A tyrosine on a loop of universal stress protein F, from Alphaproteobacteria, was the landmark of this site: both helices of a 63-residue minibinder leaned on it. The structures and outcomes described here were all computed, and none was measured.

Target: MYKTIIFPIDVNSKHAWDKSFAAVIELVRASNAKLYLMTVIPNYGMNLVHQYFPKGWLEEMIKKVNVELNNIATKHLPDDIKIDYIVERGPIYQCIVDKAAELDADLIVMAAHRPELKDYLLGPNAAKVVRHAKTSVLIVRS

Starting binder: QNWYDAQPPLKLKGDPSSLVMKFLYRLDEDEDDDDDEEERRRRRRRRDKELIEFLEKLLRAEQ

Predicted structure:
Amino acid sequence: MYKTIIFPIDVNSKHAWDKSFAAVIELVRASNAKLYLMTVIPNYGMNLVHQYFPKGWLEEMIKKVNVELNNIATKHLPDDIKIDYIVERGPIYQCIVDKAAELDADLIVMAAHRPELKDYLLGPNAAKVVRHAKTSVLIVRS
Amino acid sequence: QNWYDAQPPLKLKGDPSSLVMKFLYRLDEDEDDDDDEEERRRRRRRRDKELIEFLEKLLRAEQ
Repeated sequence: MYKTIIFPIDVNSKHAWDKSFAAVIELVRASNAKLYLMTVIPNYGMNLVHQYFPKGWLEEMIKKVNVELNNIATKHLPDDIKIDYIVERGPIYQCIVDKAAELDADLIVMAAHRPELKDYLLGPNAAKVVRHAKTSVLIVRS
Repeated sequence: QNWYDAQPPLKLKGDPSSLVMKFLYRLDEDEDDDDDEEERRRRRRRRDKELIEFLEKLLRAEQ
């Protein structure tokens, strides 16, 4: 039975997580697991973005990411499932691997790839997490 | 087979913050944890150029 589950999502890729939520709900209920809903704000290129946008833009973007993560959870998770939220900044796969180790998680749940890239067996972040994590990883295919 | 090159062009419709985040996600996905230092530097220079071009197009579309 899993006790601590991390479920990383890309808040800007709405269709990538629909089937993953169904799997997560089933697992949480079967094990009464602690669920962490996680998203990562990529660091690469952010210095260049800062040069093109007004001061405070990053803070507003982070605020929007937090709101969207909450909206997604409210829409897809039953009210009886308690969650905690994680928002990290950095390389996506590394943040996931590091957080799983920090929380002593026993499962990471990820979608295999984005729907528009069906020709790929496994997306880059899922592949990197599988390669580097010491935690069990569930890849949800569409 | 390059994941980054296989992705469709990002359309410039919608909220600017959301579009920037989508582009940054693509750049992060292009990072290969197996690249040697020379390949990593080459890939970084390419990605920086493409990001600058994207940001300039995005800001022009807002005017």

That landmark was target Tyr44. Every substitution below was made in the binder, and the partners it is said to touch belong to the target. Each design was built on the best so far, the incumbent, and compared with it.

## Design 1: positions 25, 27 and 58

The substitutions were tyrosine 25 to leucine, leucine 27 to histidine and leucine 58 to histidine. Tyr25 had rested against target Asp10, Pro42 and Ile92, and Leu27 against Tyr44, while Leu58 grazed Phe53. There was reason to expect much weaker binding. No reliable complex emerged, so contacts could not identify the cause.

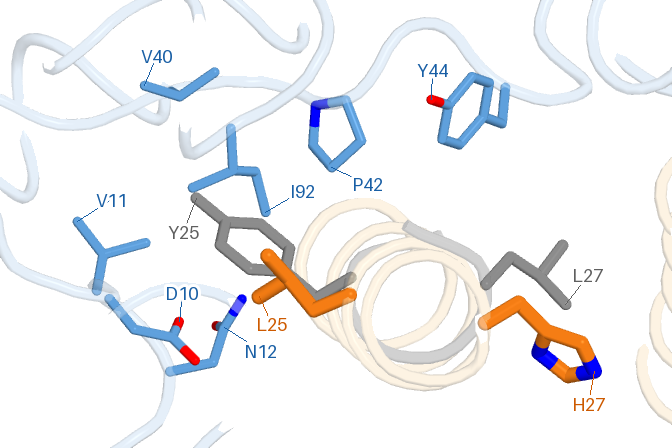
Tyrosine 25 to leucine and leucine 27 to histidine, with old side chains gray, new ones orange, and target residues including Asp10, Pro42 and Tyr44 blue. Only one of the repeated predictions is pictured each time, with dashes for its possible hydrogen bonds; some don't hold up in repeat predictions, and the text doesn't count them.

## Design 2: positions 7 and 28

This design changed glutamine 7 to tryptophan and aspartate 28 to leucine. Gln7, in the opening loop, had touched target Arg114 and Leu117; Asp28, in the first helix, had hydrogen-bonded to the Ile92 backbone. Checked in silico, the pair looked like a large downgrade. Trp7 found no lasting partner, and Leu28 lay against target Pro42 and Tyr44 without the hydrogen bond. Either loss could have mattered.

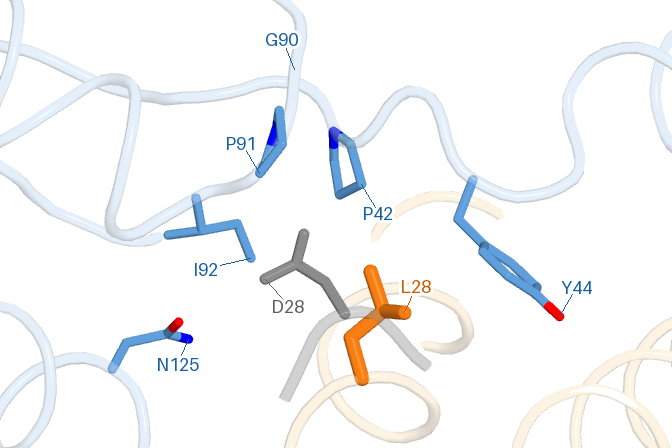
Aspartate 28 to leucine, near target Pro42, Tyr44 and Ile92.

## Design 3: positions 17, 28 and 56

Next came serine 17 to valine, aspartate 28 to tyrosine and glutamate 56 to tryptophan. Ser17 had brushed target Trp57 and Lys64, while Asp28 and Glu56 hydrogen-bonded to Ile92 and Tyr52, respectively. The complex was predicted to form far less readily. The binder could not be placed with confidence, perhaps because bulky rings had replaced hydrogen-bonding carboxylates.

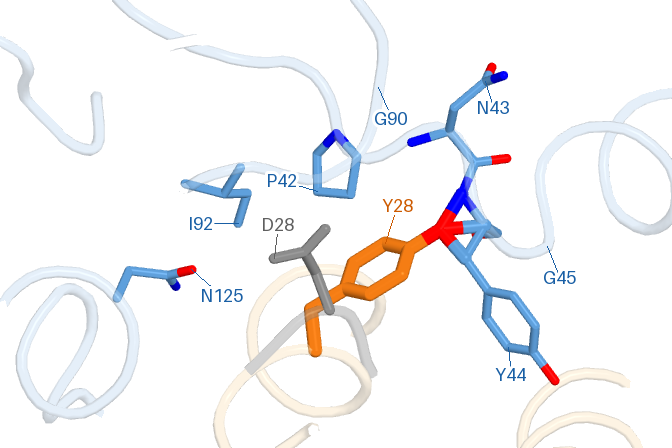
Aspartate 28 to tyrosine, beside target Pro42, Tyr44 and Ile92.

## Design 4: positions 27 and 48

Leucine 27 to histidine was paired with aspartate 48 to glutamate. Both old residues had met target Tyr44, with Asp48 hydrogen-bonding to it from the second helix and also touching Leu48. Afterward, the modelled affinity was much lower. There was no dependable structure to inspect, though a disturbed fit around Tyr44 was a plausible cause.

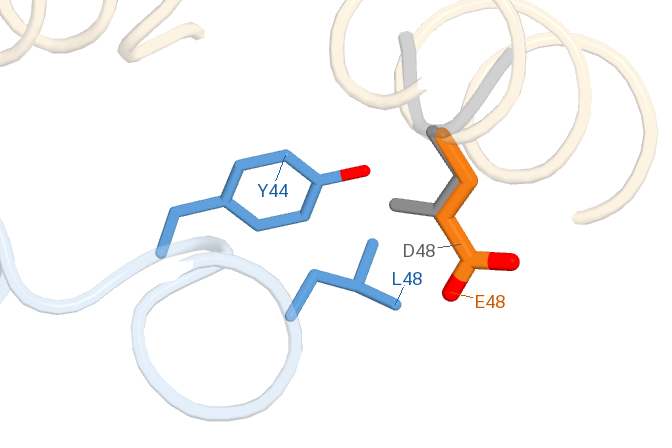
Aspartate 48 to glutamate, with target Tyr44 and Leu48.

## Design 5: positions 17 and 25

The first helix received serine 17 to histidine and tyrosine 25 to arginine. Ser17 had scarcely reached target Trp57 and Lys64, and Tyr25 had lain against Asp10, Pro42 and Ile92. The variant was expected to surpass the starting binder, and it became the incumbent.

His17 nestled among target Trp57, Glu60, Met61 and Lys64, hydrogen-bonding to Lys64 and the Trp57 backbone. Arg25 stayed against Ile92 and formed a salt bridge with Asp10. Filling an underused spot and pairing a charge could both have helped, but neither was tested alone.

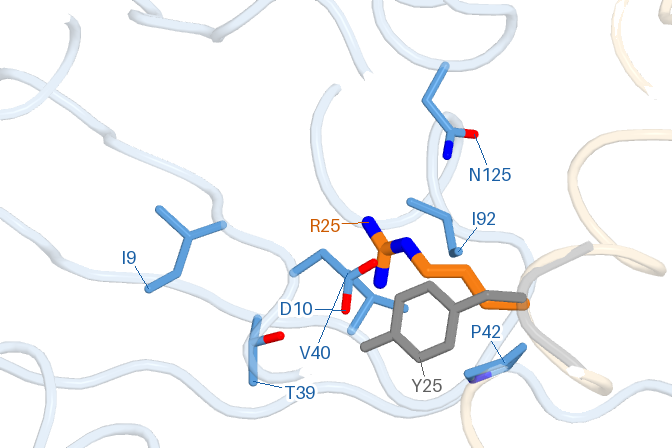
Tyrosine 25 to arginine, near target Asp10, Pro42 and Ile92.

## Design 6: positions 17, 24 and 55

This design combined histidine 17 to methionine, leucine 24 to alanine and leucine 55 to phenylalanine. His17 had bonded to target Trp57 and Lys64; Leu24 had covered Gly45, Met46 and Val49, and Leu55 had covered Val49, Tyr52 and Phe53. Predicted affinity fell sharply, and no convincing arrangement remained. Methionine cannot reproduce histidine's hydrogen bonds, and alanine buries less surface than leucine, so several losses may have added up.

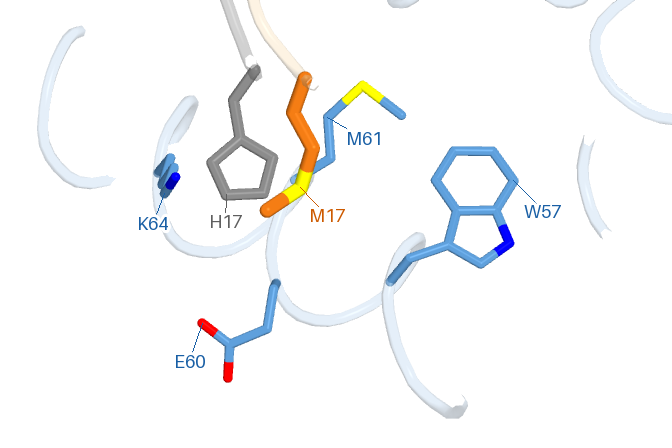
Histidine 17 to methionine, among target Trp57, Glu60, Met61 and Lys64.

## Design 7: position 28

The sole substitution was aspartate 28 to phenylalanine, replacing a residue that touched target Pro42 and bonded to the Ile92 backbone. The calculation gave reason to expect far weaker binding. Phe28 met Pro42 and Tyr44 but let go of Ile92, and binder Trp3 lost its hold on target Leu117, Gly123 and Pro124. Extra hydrophobic bulk apparently could not replace a hydrogen-bond acceptor facing the target backbone.

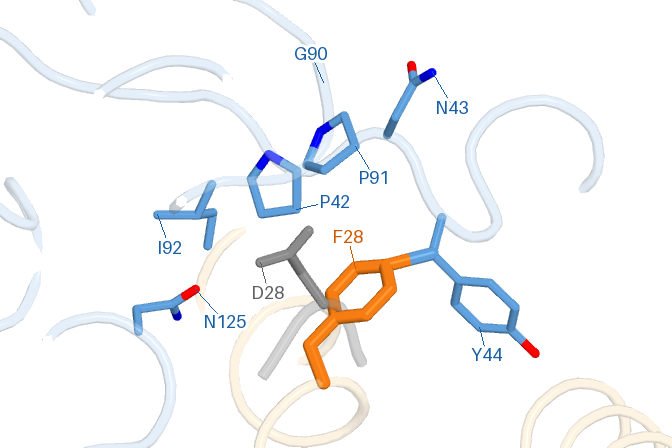
Aspartate 28 to phenylalanine, with target Pro42, Tyr44 and Ile92.

## Design 8: positions 20 and 55

Valine 20 to isoleucine came with leucine 55 to phenylalanine. Val20 had sat against target Val49, Phe53, Trp57 and Met61, and Leu55 against Val49, Tyr52 and Phe53. In silico, this looked like a downgrade. Phe55 added target Leu48, but Ile20 lost Val49, and hydrogen bonds to target Trp57 and Tyr52 disappeared. The larger side chains may have crowded an already snug patch.

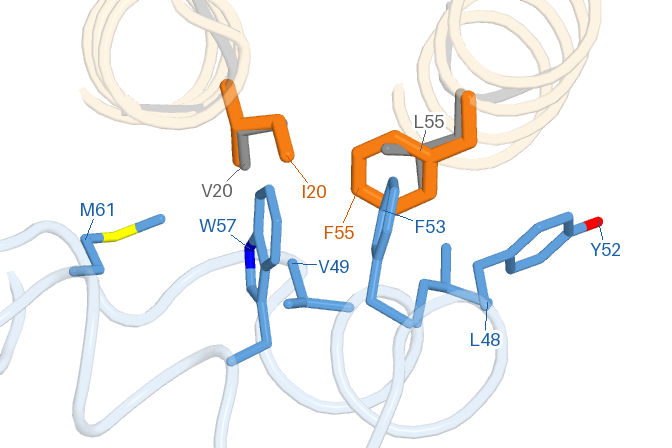
Leucine 55 to phenylalanine and valine 20 to isoleucine, around target Val49, Tyr52, Phe53 and Trp57.

## Design 9: positions 16, 18 and 33

The substitutions were proline 16 to leucine, serine 18 to alanine and aspartate 33 to asparagine. Pro16 had grazed target Trp57, Ser18 had bonded to Asn12, and Asp33, between the helices, had engaged Arg131 and His132. The complex was expected to form less readily. Leu16 and Ala18 made only glancing contact, while Asn33 hydrogen-bonded to target Tyr93. Losing the Arg131 salt bridge was one likely cost.

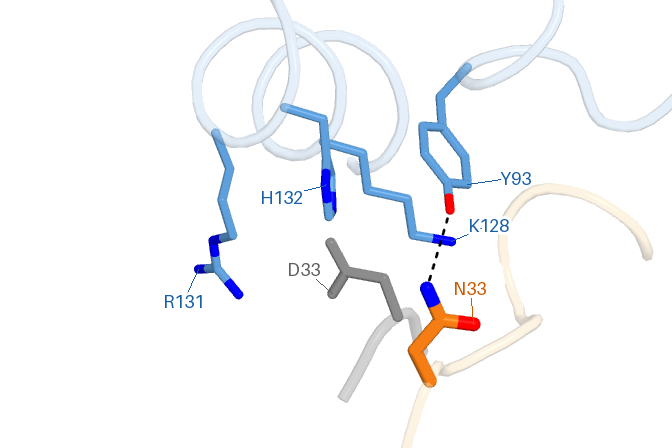
Aspartate 33 to asparagine, near target Tyr93, Arg131 and His132.

## Design 10: positions 26, 52 and 55

Arginine 26 to glutamate joined isoleucine 52 to arginine and leucine 55 to isoleucine. Arg26 had been near the like-charged target Arg114, Ile52 against Leu48, and Leu55 against Val49, Tyr52 and Phe53. The computed affinity was lower afterward. Glu26 hardly reached Arg114, Arg52 lay along Leu48 and Tyr52, and Ile55 kept the same partners. Putting a charge on that hydrophobic surface may have outweighed any relief of repulsion.

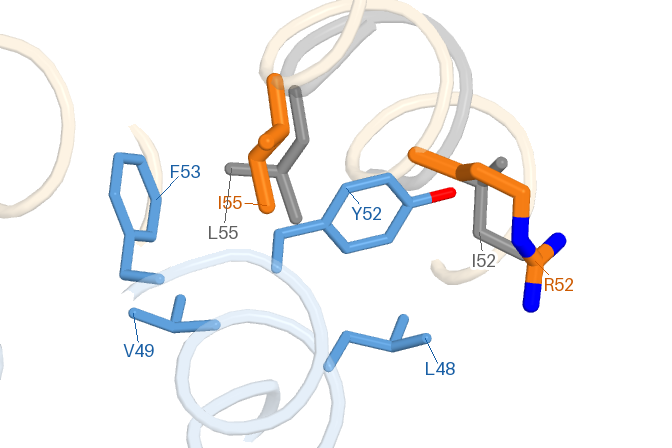
Leucine 55 to isoleucine and isoleucine 52 to arginine, with target Leu48, Val49, Tyr52 and Phe53.

## Design 11: positions 24, 29 and 56

This design changed leucine 24 to methionine, glutamate 29 to aspartate and glutamate 56 to aspartate. Leu24 had covered target Gly45, Met46 and Val49, Glu29 had touched Pro124, and Glu56 had bonded to Tyr52. The variant was expected to fall short of the incumbent. Both shorter acids kept their partners, and Asp29 added a bond to Asn125. Met24 met Pro42 and Met46 but left Gly45 and Val49, a possible cause, as was a loosening of binder Trp3.

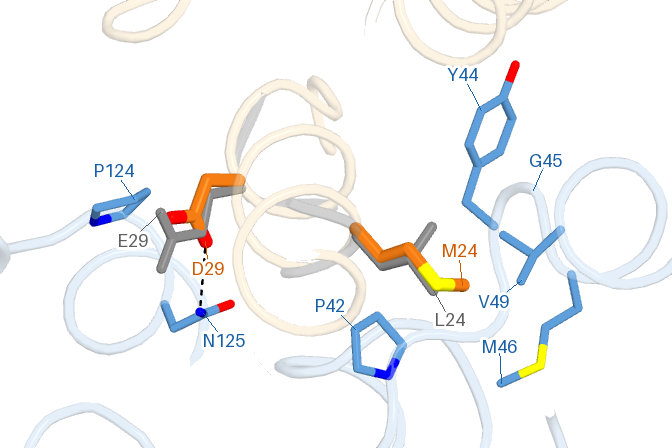
Leucine 24 to methionine and glutamate 29 to aspartate, near target Pro42, Met46, Pro124 and Asn125.

## Design 12: position 22

Lysine 22 to glutamate reversed the charge of a first-helix residue that had rested on target Asn12. Predicted affinity rose, and this design became the incumbent. Glu22 formed a salt bridge with target Arg114, although it also lay near the negative Asp10. With nothing else changed, the gain belonged to this substitution, presumably because the new attraction outweighed the repulsion.

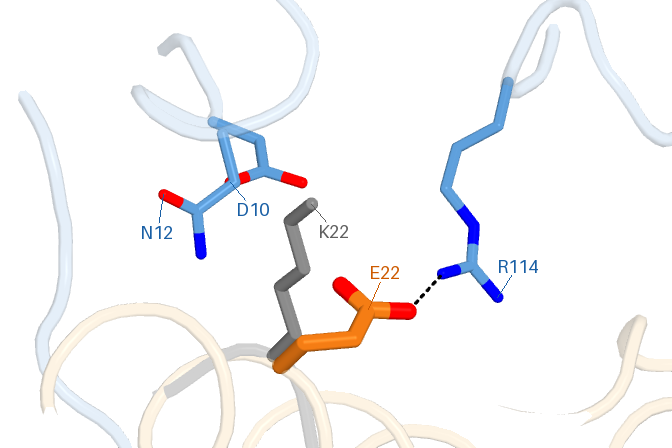
Lysine 22 to glutamate, with target Asp10, Asn12 and Arg114.

## Design 13: positions 21, 31 and 33

The substitutions were methionine 21 to leucine, glutamate 31 to isoleucine and aspartate 33 to glutamate. Met21 had touched target Ile41, Pro42, Met61 and Val65. Glu31 had a backbone hydrogen bond to Lys128, and Asp33 had met Lys128, Arg131 and His132. There was reason to expect stronger binding, and all three were carried forward.

Leu21 retained only Ile41. Ile31 kept the backbone bond and reached target Tyr44, while Glu33 held Arg131 and His132. Binder Asp34 also gained a salt bridge to Arg131. The benefit may have come from this connecting loop, though no substitution was isolated.

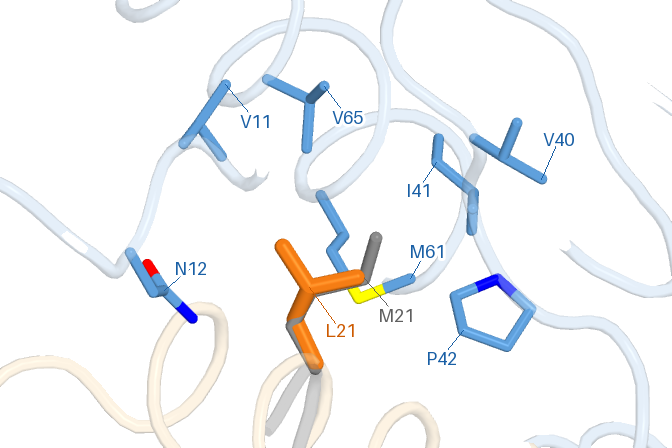
Methionine 21 to leucine, among target Ile41, Pro42, Met61 and Val65.

## Design 14: positions 6, 16 and 24

Alanine 6 to arginine accompanied proline 16 to histidine and leucine 24 to serine. Ala6 and Pro16 had skimmed target Leu117 and Trp57, respectively, whereas Leu24 had covered Pro42, Gly45, Met46 and Val49. The computational check suggested a downgrade. Arg6 and His16 stayed peripheral, and Ser24 hydrogen-bonded to the backbone of target Pro42 and Tyr44. Those bonds probably did not repay the lost hydrophobic burial.

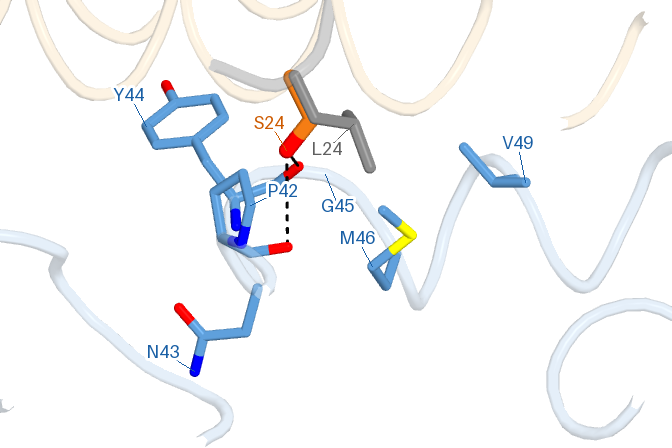
Leucine 24 to serine, beside target Pro42, Tyr44, Met46 and Val49.

## Design 15: positions 3, 28 and 57

This design combined tryptophan 3 to proline, aspartate 28 to glutamate and lysine 57 to glutamate. Trp3 had lain across target His113, Leu117, Gly123 and Pro124, Asp28 had held Pro42 and Ile92, and Lys57 had no regular partner. The complex was predicted to form much less readily. Glu28 preserved the Ile92 backbone bond, while Pro3 and Glu57 made no lasting contact. Removing the tryptophan ring was a reasonable suspect, though the longer acid could also have contributed.

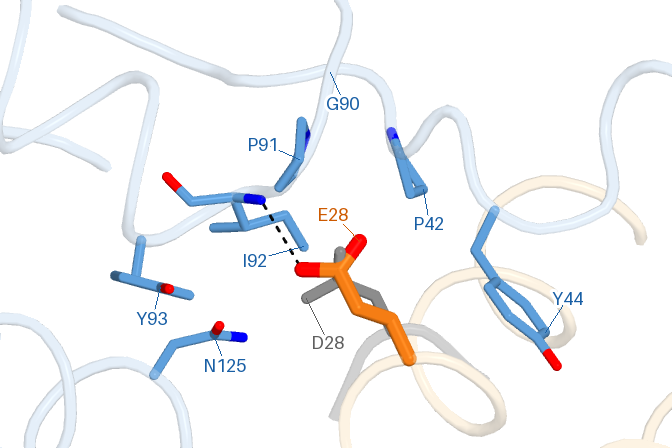
Aspartate 28 to glutamate, near target Pro42, Pro91 and Ile92.

## Design 16: position 13

Lysine 13 to histidine altered a loop residue with no persistent target contact. The modelled affinity was about the same, and the incumbent stayed. His13 was equally uninvolved, which probably explained the indifference.

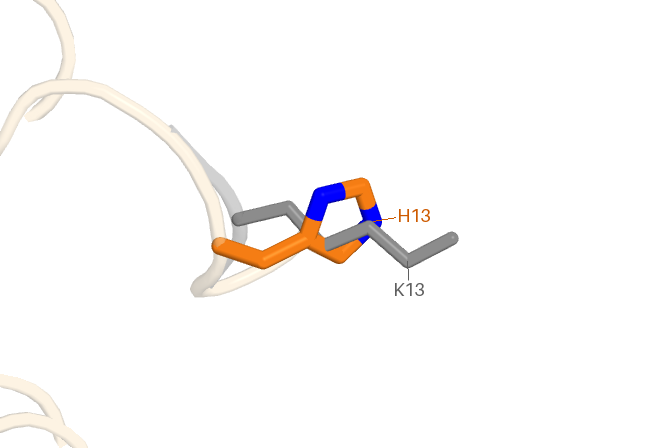
Lysine 13 to histidine, with no target residue close enough to be drawn.

## Design 17: positions 7 and 20

Glutamine 7 to glutamate was paired with valine 20 to isoleucine. Gln7 had hydrogen-bonded to target Arg114, and Val20 had touched Val49, Phe53 and Trp57. The variant was expected to bind less well than the incumbent. Glu7 lost Arg114 despite its complementary charge. Ile20 added Met61, but binder His17 lost its bond to the Trp57 backbone, as in design 8, hinting that isoleucine nudged the helix.

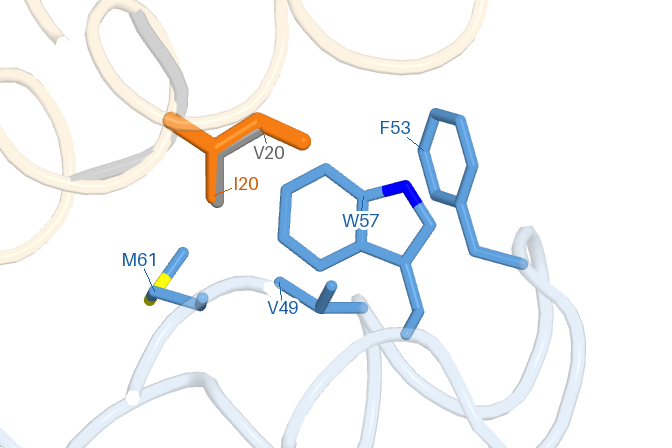
Valine 20 to isoleucine, among target Val49, Phe53, Trp57 and Met61.

## Design 18: positions 7, 51 and 56

Here glutamine 7 to glutamate came with leucine 51 to tyrosine and glutamate 56 to glutamine. Gln7 and Glu56 had bonded to target Arg114 and Tyr52, respectively, and Leu51 had covered Gly45 and Leu48. Computed affinity fell steeply. Tyr51 kept the same partners, but Glu7 and Gln56 disengaged, and binder Trp3 lost contacts too. The damage may therefore have been spread across the interface.

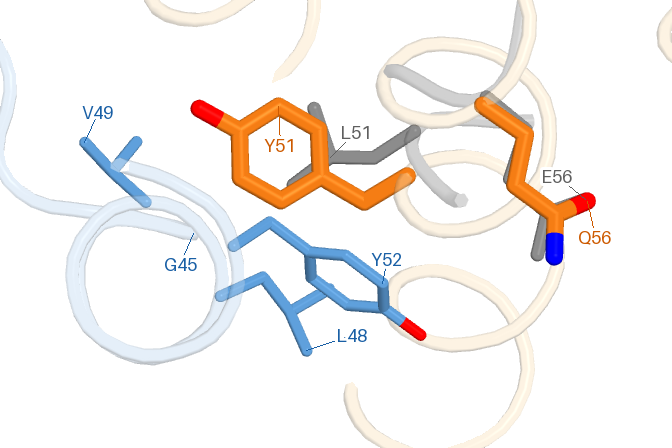
Leucine 51 to tyrosine and glutamate 56 to glutamine, with target Gly45, Leu48 and Tyr52.

## Design 19: positions 47 and 58

The second helix received arginine 47 to tyrosine and leucine 58 to alanine. Arg47 had leaned on target Tyr44, and Leu58 had brushed Phe53. There was reason to expect weaker binding. Tyr47 still met Tyr44, Ala58 had no stable partner, and binder Asp34 lost its salt bridge to target Arg131. The local contacts offered no clear explanation.

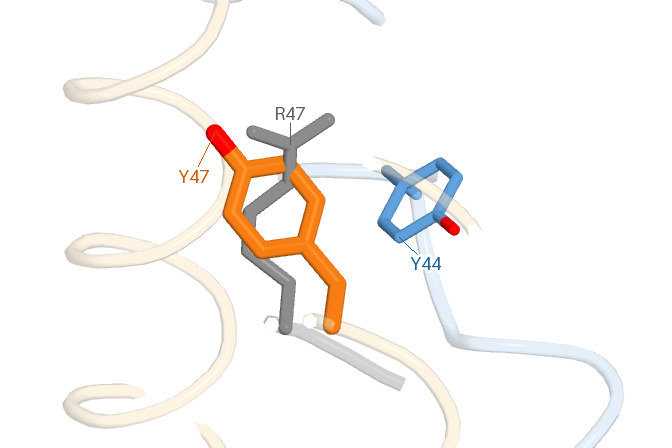
Arginine 47 to tyrosine, beside target Tyr44.

## What the predictions favored

Design 13 was the overall best, with far better predicted binding than the start. It carried serine 17 to histidine, methionine 21 to leucine, lysine 22 to glutamate, tyrosine 25 to arginine, glutamate 31 to isoleucine and aspartate 33 to glutamate.

Final binder: QNWYDAQPPLKLKGDPHSLVLEFLRRLDEDIDEDDDEEERRRRRRRRDKELIEFLEKLLRAEQ

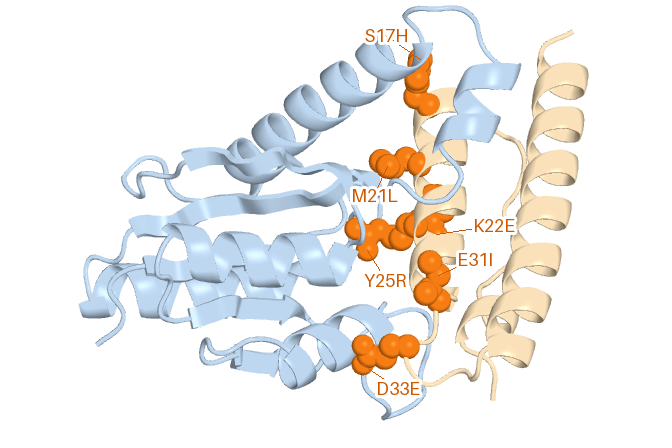
The whole final complex, with the target pale blue, the binder pale orange and side chains that differ from the start as orange spheres.

The predictions favored a closely fitted aliphatic core, with binder Val20, Leu24, Leu51 and Leu55 covering the target's hydrophobic surface from Pro42 to Trp57. Binder Leu27, Ile31, Arg47 and Asp48 surrounded target Tyr44. At the edges, the preferred binder residues were a large ring at position 3, a hydrogen-bonding histidine at 17 and an acid at 56 facing target Tyr52.

They also favored well-placed charges: binder Glu22 for target Arg114, Arg25 for Asp10, Asp28 for the Ile92 backbone and an acid at 33 for Arg131. The evidence was cleanest at positions 22 and 28, which were changed alone; the rest was inferred from contacts and combined substitutions. The predictions argued against a hydrophobic residue at 28 and, less directly, against enlarging or shrinking the core side chains, removing Trp3, or neutralizing the acids at 33 and 56.